The target is a peptidase C39-like domain-containing protein from Nocardioides daphniae, and the sequence used here may be just one domain of it.

Target sequence: MTGVRHRVGVVRLAPVRAVPRVRAALEAGHPVALYLGSRTLPRHVVLALPPQVSDTTADRWAVYDPATGRVRHLPVARWTSGTVDECSWPVPWGVVAPELRTGR

Starting binder: NNLRPVTDAELDAIVHEAREKYAHLVIRAAELWVEKQRSGSKKKRARLLKEIHRLLMKAIKEAIALMLKLIKEKKAQ

Predicted complex (target, then binder):
Amino acid sequence: MTGVRHRVGVVRLAPVRAVPRVRAALEAGHPVALYLGSRTLPRHVVLALPPQVSDTTADRWAVYDPATGRVRHLPVARWTSGTVDECSWPVPWGVVAPELRTGR
Amino acid sequence: NNLRPVTDAELDAIVHEAREKYAHLVIRAAELWVEKQRSGSKKKRARLLKEIHRLLMKAIKEAIALMLKLIKEKKAQ
Repeated sequence: MTGVRHRVGVVRLAPVRAVPRVRAALEAGHPVALYLGSRTLPRHVVLALPPQVSDTTADRWAVYDPATGRVRHLPVARWTSGTVDECSWPVPWGVVAPELRTGR
Repeated sequence: NNLRPVTDAELDAIVHEAREKYAHLVIRAAELWVEKQRSGSKKKRARLLKEIHRLLMKAIKEAIALMLKLIKEKKAQ
């Protein structure tokens, strides 16, 4: 249908741009998949959890890491800086959130 | 002639396509997480967590495999 240019999924170059959408989804009670990886390839996904079912805050997301089976904590500052050290996959690659109005 | 480099725009499109194809797995895992938190049964919570793990690991494996395939195909164009 459309080889559509990507507006929502371009987080590798500007991960801060995804933060409002992630926060809105989490505040609404929707978990959000976060893709992480190396500079060259997404390698991993974690599940950010809403504050209704976790200790997520606006500045720190509780994320379920299926590789360890544990909930970890991802400071939003690390997402925006592209340095997610504790997950061993430092580069944000994208998010999968419920359909949201993005404003573009 | 030979394989060409993939542009940033092409890479973003490939990653987007793979995420969209397997989004249902991560969305389902998210729904099960909510159900797990609402369950008072330790047995049911453990069962749901196993399924959440399975769905997320499948999404990781399948999406990465698709991304690599699409990158290879794009380089050959």

The site is a patch of strands and adjoining loops that includes the target's Pro31, Tyr35, the stretch from Leu41 to Val45, Tyr64, Pro66, Trp93 and Val96, with Arg12 supplying a positive charge. The binder is a 77-residue minibinder that lays two helices across it. Each variant is made from the best design so far, called the parent, and every changed residue belongs to the binder. All structures and binding outcomes here are computer predictions, not measurements.

## Variant 1: Ala9→Ser and Leu56→Ile

Ala9, in the first helix, makes no consistent contact, while Leu56, in the second, rests against the target's Tyr64 and Pro66. The prediction is that the pair renders the binder less potent than the parent. The model cannot place the variant reliably, so there are no new contacts to read. Isoleucine branches closer to the backbone than leucine and may fit less well, but serine is also a poorer helix former than alanine, and either could be responsible.

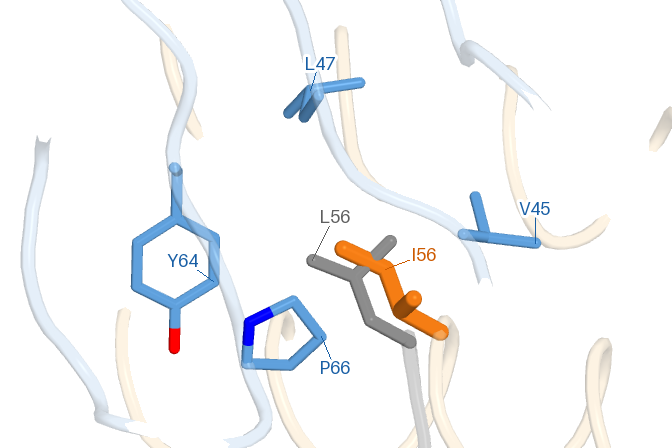
Leu56→Ile beside target Val45, Leu47, Tyr64 and Pro66, with the old side chain gray, the new one orange and target residues blue. These views use one predicted model apiece and draw its polar contacts as dashes; a bond that most other predictions lack is treated as absent in the text.

## Variant 2: Val26→Lys and Ile71→Trp

Val26, in the first helix, sits against the target's Ala33 and Val96, and Ile71, late in the second, only grazes the target's Leu41. Predicted binding shows a large loss relative to the parent, and the binding mode becomes uncertain. Burying a charge between two nonpolar side chains is a plausible cause, though the bulky tryptophan may contribute.

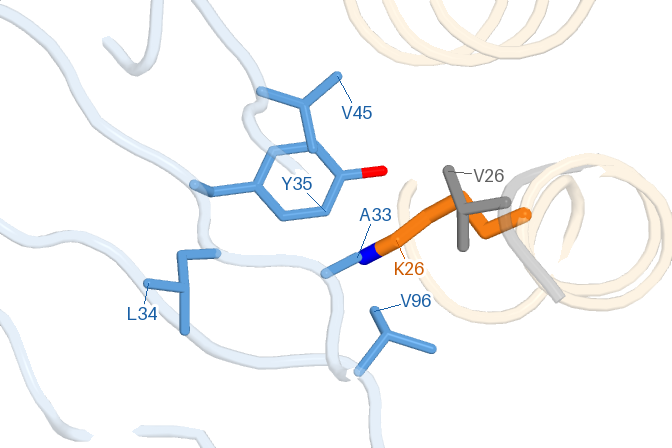
Val26→Lys, laid onto the parent's pose, near target Ala33, Tyr35 and Val96.

## Variant 3: Asp12→Arg and Leu56→Phe

Asp12, in the first helix, brushes the target's Val10 and Arg12, and Leu56 lies on the target's Tyr64 and Pro66. According to the prediction, this variant binds far worse than the parent. No dependable arrangement emerges. The new arginine may be repelled by the target's arginine, the phenylalanine ring may crowd the leucine's space, or both.

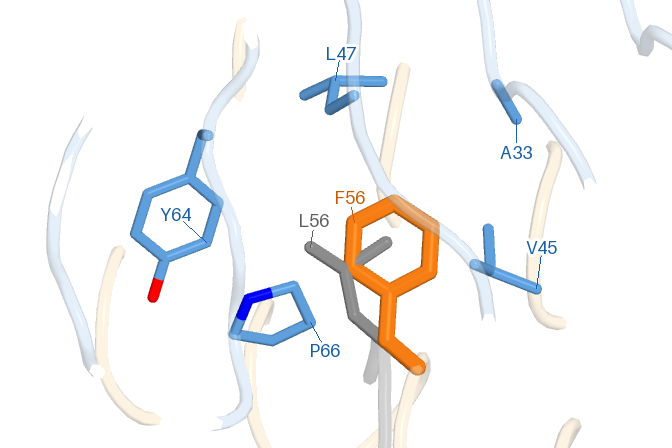
Leu56→Phe with target Val45, Leu47, Tyr64 and Pro66.

## Variant 4: Ala23→Tyr

Ala23, in the first helix, just reaches the target's Val96. After the change, the binder is expected to hold on much more loosely than the parent, and the model no longer settles on a position for it. The helix probably runs too close to the target's strand here to admit an aromatic ring.

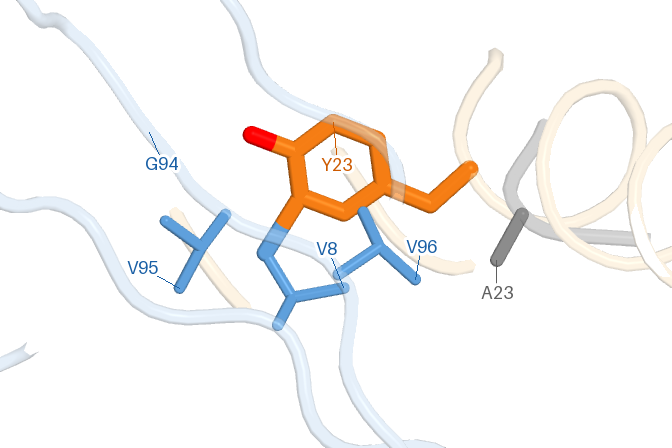
Ala23→Tyr near target Val8, Gly94, Val95 and Val96.

## Variant 5: Arg19→Asp and Leu56→Trp

Arg19, in the first helix, leans on the target's Tyr35 and hydrogen-bonds to the backbone of its Val95. Leu56 again starts against the target's Tyr64 and Pro66. These changes are predicted to make the binder far less potent than the parent, with no trustworthy structure of the complex. Aspartate is short and charged, unlikely to replace arginine's contacts, and tryptophan is much larger than leucine. Their effects cannot be separated.

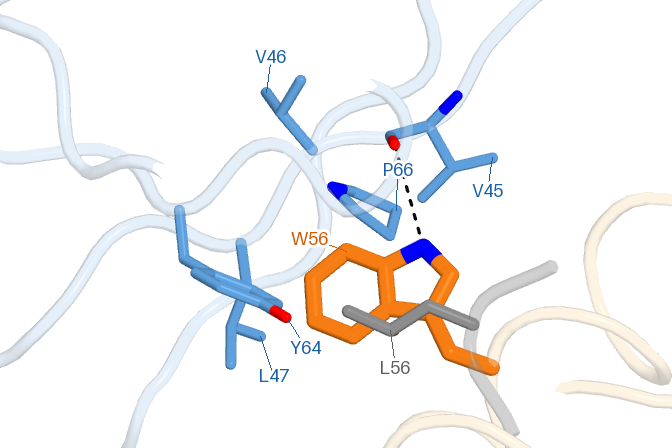
Leu56→Trp with target Val45, Leu47, Tyr64 and Pro66.

## Variant 6: Ala29→Lys

Ala29, in the first helix, has only glancing contact with the target's Leu47. The computed result for binding is a large loss against the parent, and the binder's placement is unresolved. A long, charged side chain may disturb the packing nearby, but so faint an original contact does little to explain the loss.

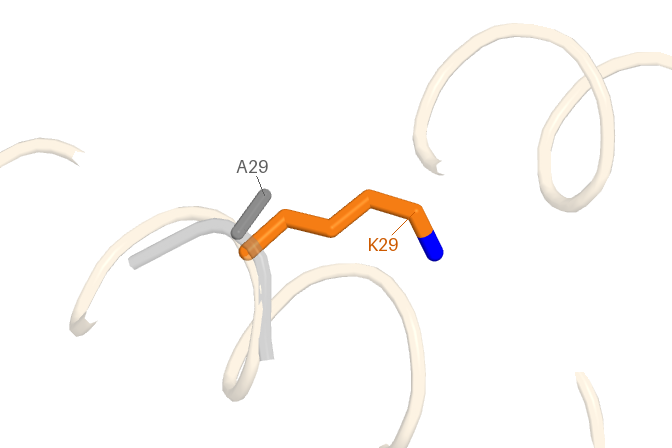
Ala29→Lys laid onto the parent's pose, with no target residue close enough to be drawn.

## Variant 7: Tyr22→Asn and Met57→Lys

Tyr22, in the first helix, has no lasting contact with the target, and Met57, in the second, touches the target's Pro66. The model predicts that this variant binds far better than the parent, so both changes are carried forward.

Asn22 makes no steady contact either, and Lys57 keeps the contact with the proline, presumably through its hydrocarbon stem. The differences appear elsewhere: binder Leu56 now reaches the target's Val45, and binder Ile60 adds the target's Tyr35 and Arg43. The second helix seems to sit more snugly, although this variant alone cannot tell us which change allows that.

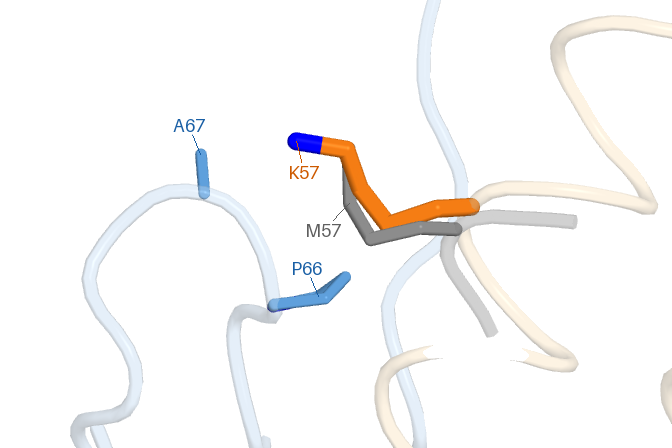
Met57→Lys beside target Pro66 and Ala67.

## Variant 8: Met67→Thr

Met67, toward the end of the second helix, covers the target's Leu41 and Pro42. With threonine there, the modelled grip is much looser than the parent's. Thr67 retains only the leucine contact, and binder Ile60 loses the target's Val45, although binder Glu20 picks up the target's Val8. A short, polar side chain probably cannot span the nonpolar surface that methionine covers.

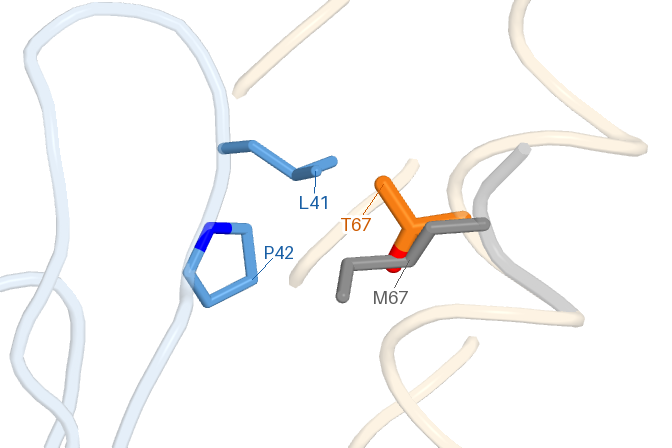
Met67→Thr with target Leu41 and Pro42.

## Variant 9: Ile60→Leu

Ile60, midway along the second helix, nestles among the target's Tyr35, Pro42, Arg43, His44 and Val45. The change is predicted to leave the binder far less potent than the parent. Leu60 keeps only the arginine and histidine. Binder Leu56 also slips off the target's Val45, while binder His16 gains the target's Val8. The two side chains are isomers, so the likely lesson is shape: isoleucine's early branch suits this spot.

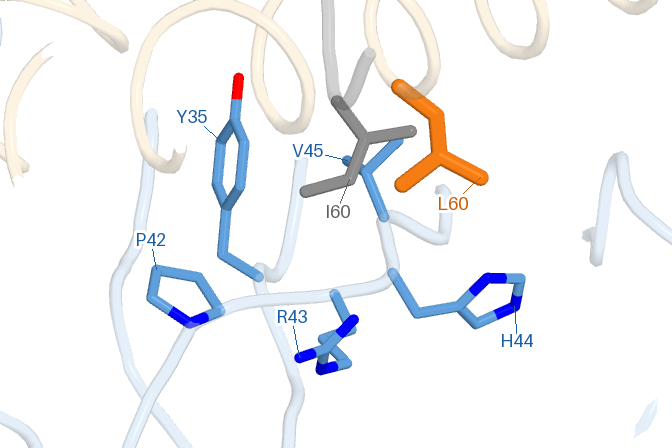
Ile60→Leu among target Tyr35, Pro42, Arg43, His44 and Val45.

## Variant 10: Asp12→Lys

In the current parent, Asp12 lies near the target's Arg12 without a persistent contact. Predicted binding falls far below the parent's, and the complex has no well-defined structure. Swapping a negative charge for a positive one beside an arginine probably introduces repulsion. That reading also fits variant 3, and here no second change clouds the comparison.

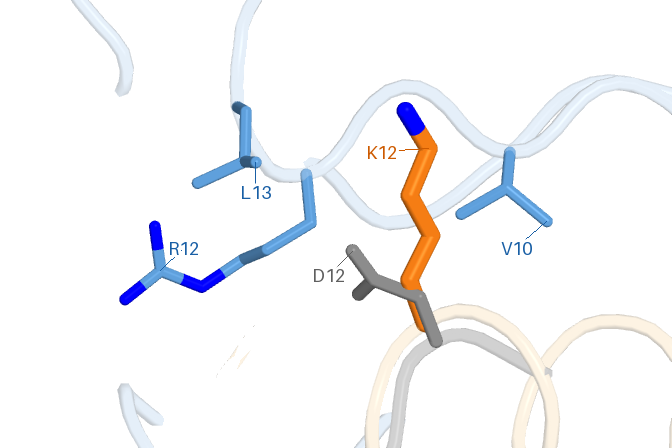
Asp12→Lys near target Val10, Arg12 and Leu13.

## Variant 11: Leu56→Gln and Ile64→Phe

In the second helix, Leu56 now lies against the target's Val45, Tyr64 and Pro66, and Ile64 against its Arg43. According to the prediction, the variant binds far worse than the parent, and its docking is uncertain. Glutamine would bring a polar amide into a largely nonpolar contact, and phenylalanine may be too bulky. Each replacement of Leu56 has come with another change, so the case for leucine is suggestive only.

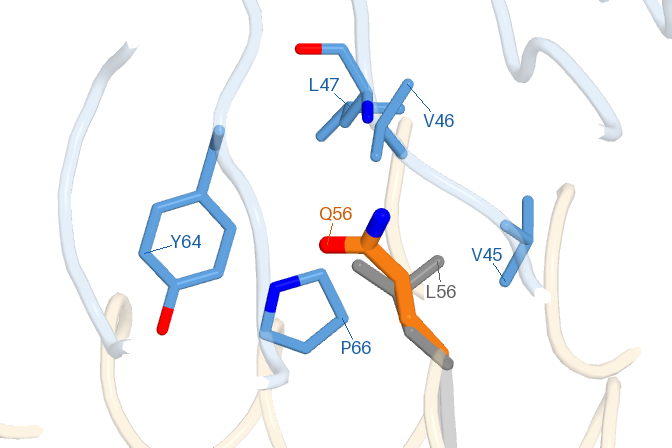
Leu56→Gln with target Val45, Leu47, Tyr64 and Pro66.

## Variant 12: Ala30→Val

Ala30, in the first helix, sits against the target's Pro31. After the change, the binder is expected to hold the target much more loosely than the parent does. Val30 still touches the proline, but binder Val26 loses the target's Ala33 and binder Ile27 loses its Val96. The extra methyl groups probably act as a wedge, lifting the preceding turn of helix away.

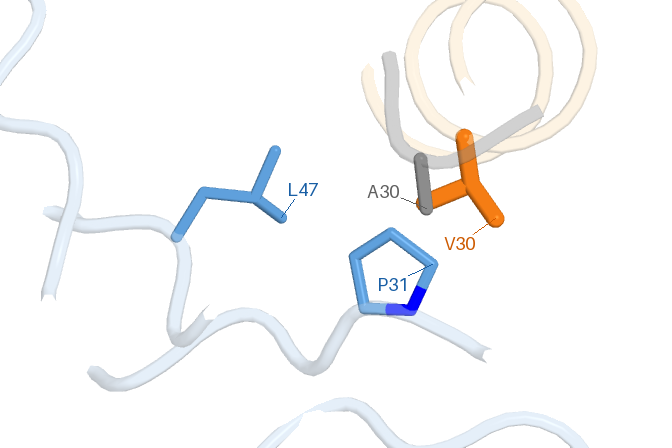
Ala30→Val beside target Pro31 and Leu47.

## Variant 13: Ala63→Ile

Ala63, in the second helix, makes no regular contact with the target. Isoleucine is predicted to render the binder more potent than the parent, and the change is kept.

Ile63 reaches the target's Tyr35, which binder Arg19 and Ile60 cease to touch, and binder Asn22 now hydrogen-bonds to that tyrosine. Binder Ala23 gains the target's Val96, while binder Val15 loses its Pro42. The larger nonpolar side chain probably fills space beside the ring that alanine leaves open.

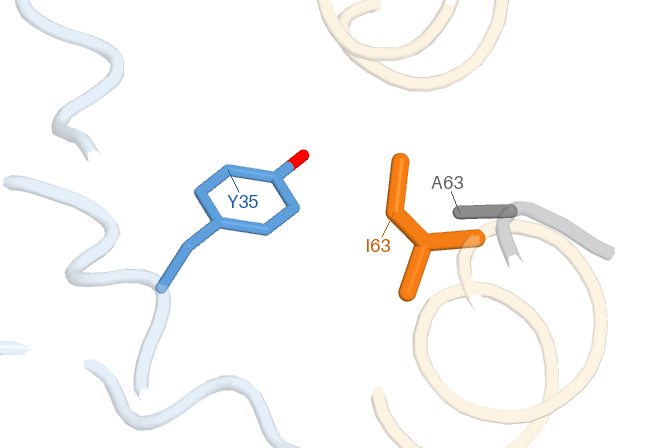
Ala63→Ile beside target Tyr35.

## Variant 14: Val15→Arg and Lys57→Trp

Val15, in the first helix, rests on the target's Trp93, and Lys57 on its Pro66. The computed outcome is a large loss of binding relative to the parent, with no reliable placement. Arginine puts a long, charged group into a compact nonpolar contact, and tryptophan may be too large beside the proline. Either could account for the result.

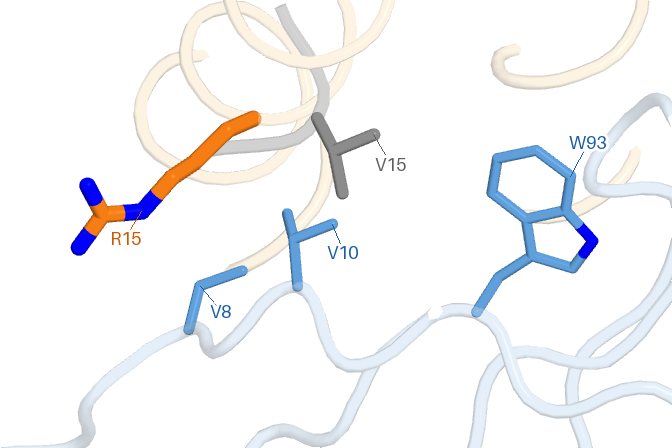
Val15→Arg near target Val8, Val10 and Trp93.

## Variant 15: Ser39→Thr

Ser39 is in the loop joining the helices and has no sustained contact with the target. The model predicts that this variant binds far worse than the parent. Thr39 also stays off the target, while binder Asp12 gains the target's Val10 and binder Ala23 loses its Val96. These shifts do not explain so large a loss, though a branched residue might alter the turn between the helices.

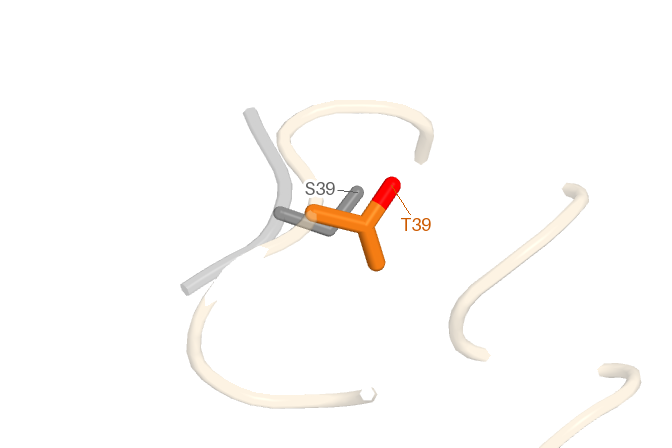
Ser39→Thr, with no target residue close enough to be drawn.

## Variant 16: Arg19→Met

In this parent, Arg19 touches only the target's Val96. After the change, the binder is predicted to hold on more tightly than the parent, and methionine is carried forward.

Met19 settles among the target's Val8, Tyr35, Trp93 and Gly94. Binder Asp12 and Val15 both gain the target's Val10, and binder Asp8 adds a backbone hydrogen bond with its Arg12. The hydrogen bond from binder Asn22 and the Val96 contact of binder Ala23 disappear. This hollow is largely nonpolar, so a flexible, uncharged side chain probably suits it better than arginine, or the aspartate of variant 5.

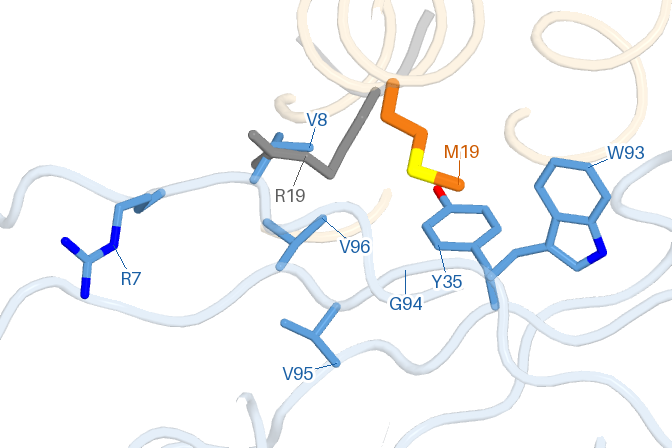
Arg19→Met among target Val8, Tyr35, Trp93, Gly94 and Val96.

## Variant 17: Lys57→Met

Lys57 lies against the target's Pro66, and this change restores the starting residue. The prediction is that the binder is about as potent as the parent, which therefore keeps its lysine.

Met57 touches the same proline. Elsewhere, binder Met19, Asn22 and Ala23 gain contacts while binder Glu31, Leu56 and Ile60 lose some. Either long, flexible side chain seems to serve. This points to Tyr22→Asn as the likelier source of the gain in variant 7, although the parent has changed since then.

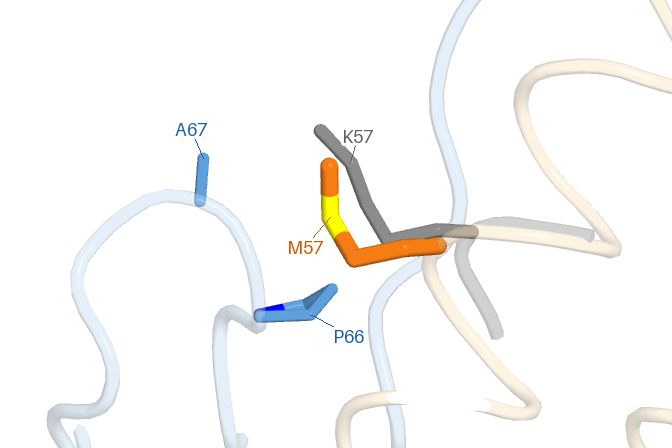
Lys57→Met beside target Pro66 and Ala67.

## The resulting design

The best design overall is variant 16, carrying Tyr22→Asn, Met57→Lys, Ala63→Ile and Arg19→Met. It is predicted to bind far better than the starting binder, and its interface is modelled with confidence.

Final sequence: NNLRPVTDAELDAIVHEAMEKNAHLVIRAAELWVEKQRSGSKKKRARLLKEIHRLLKKAIKEIIALMLKLIKEKKAQ

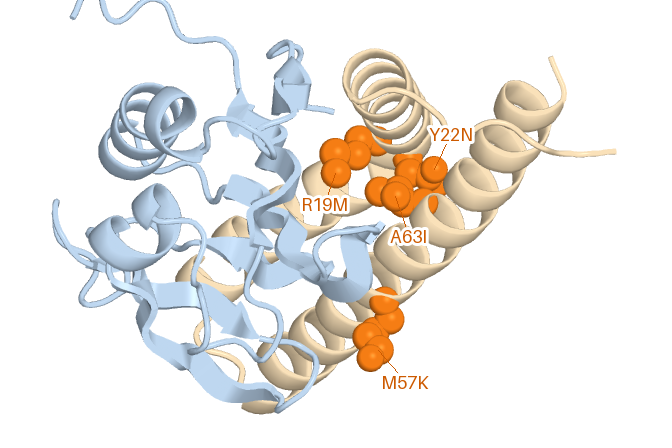
The whole final complex, with the target pale blue, the binder pale orange and side chains that differ from the start as orange spheres.

## What this target wants

The predictions favor a mostly nonpolar, closely fitted binder face. On the first helix, they favor methionine at 19, reaching between the target's Val8, Tyr35 and Trp93, and alanine at 23, 29 and 30. Val15 and Val26 supply compact nonpolar contacts, while Trp33, never varied, spans the target's Pro31, Leu47, Leu49 and Tyr64. Binder Asp8 and Asp12 both form salt bridges with the target's Arg12 in the final model. Asparagine appears preferable to tyrosine at binder position 22, despite making no steady contact there.

On the second helix, the predictions favor isoleucine at 60 in the target's Pro42 to Val45 stretch, isoleucine at 63 against its Tyr35, and methionine at 67 over its Leu41 and Pro42. Leucine is the safest choice at 56, on evidence from paired changes only, and 57 accepts lysine or methionine.

The models argue against positive charge at binder position 12, extra bulk at the first helix's close-set alanines, a short polar residue at 67 and, less certainly, charges at 15 and 26. Even conservative swaps deserve care, since Ile60→Leu in the interface and Ser39→Thr in the loop each bring a large predicted loss.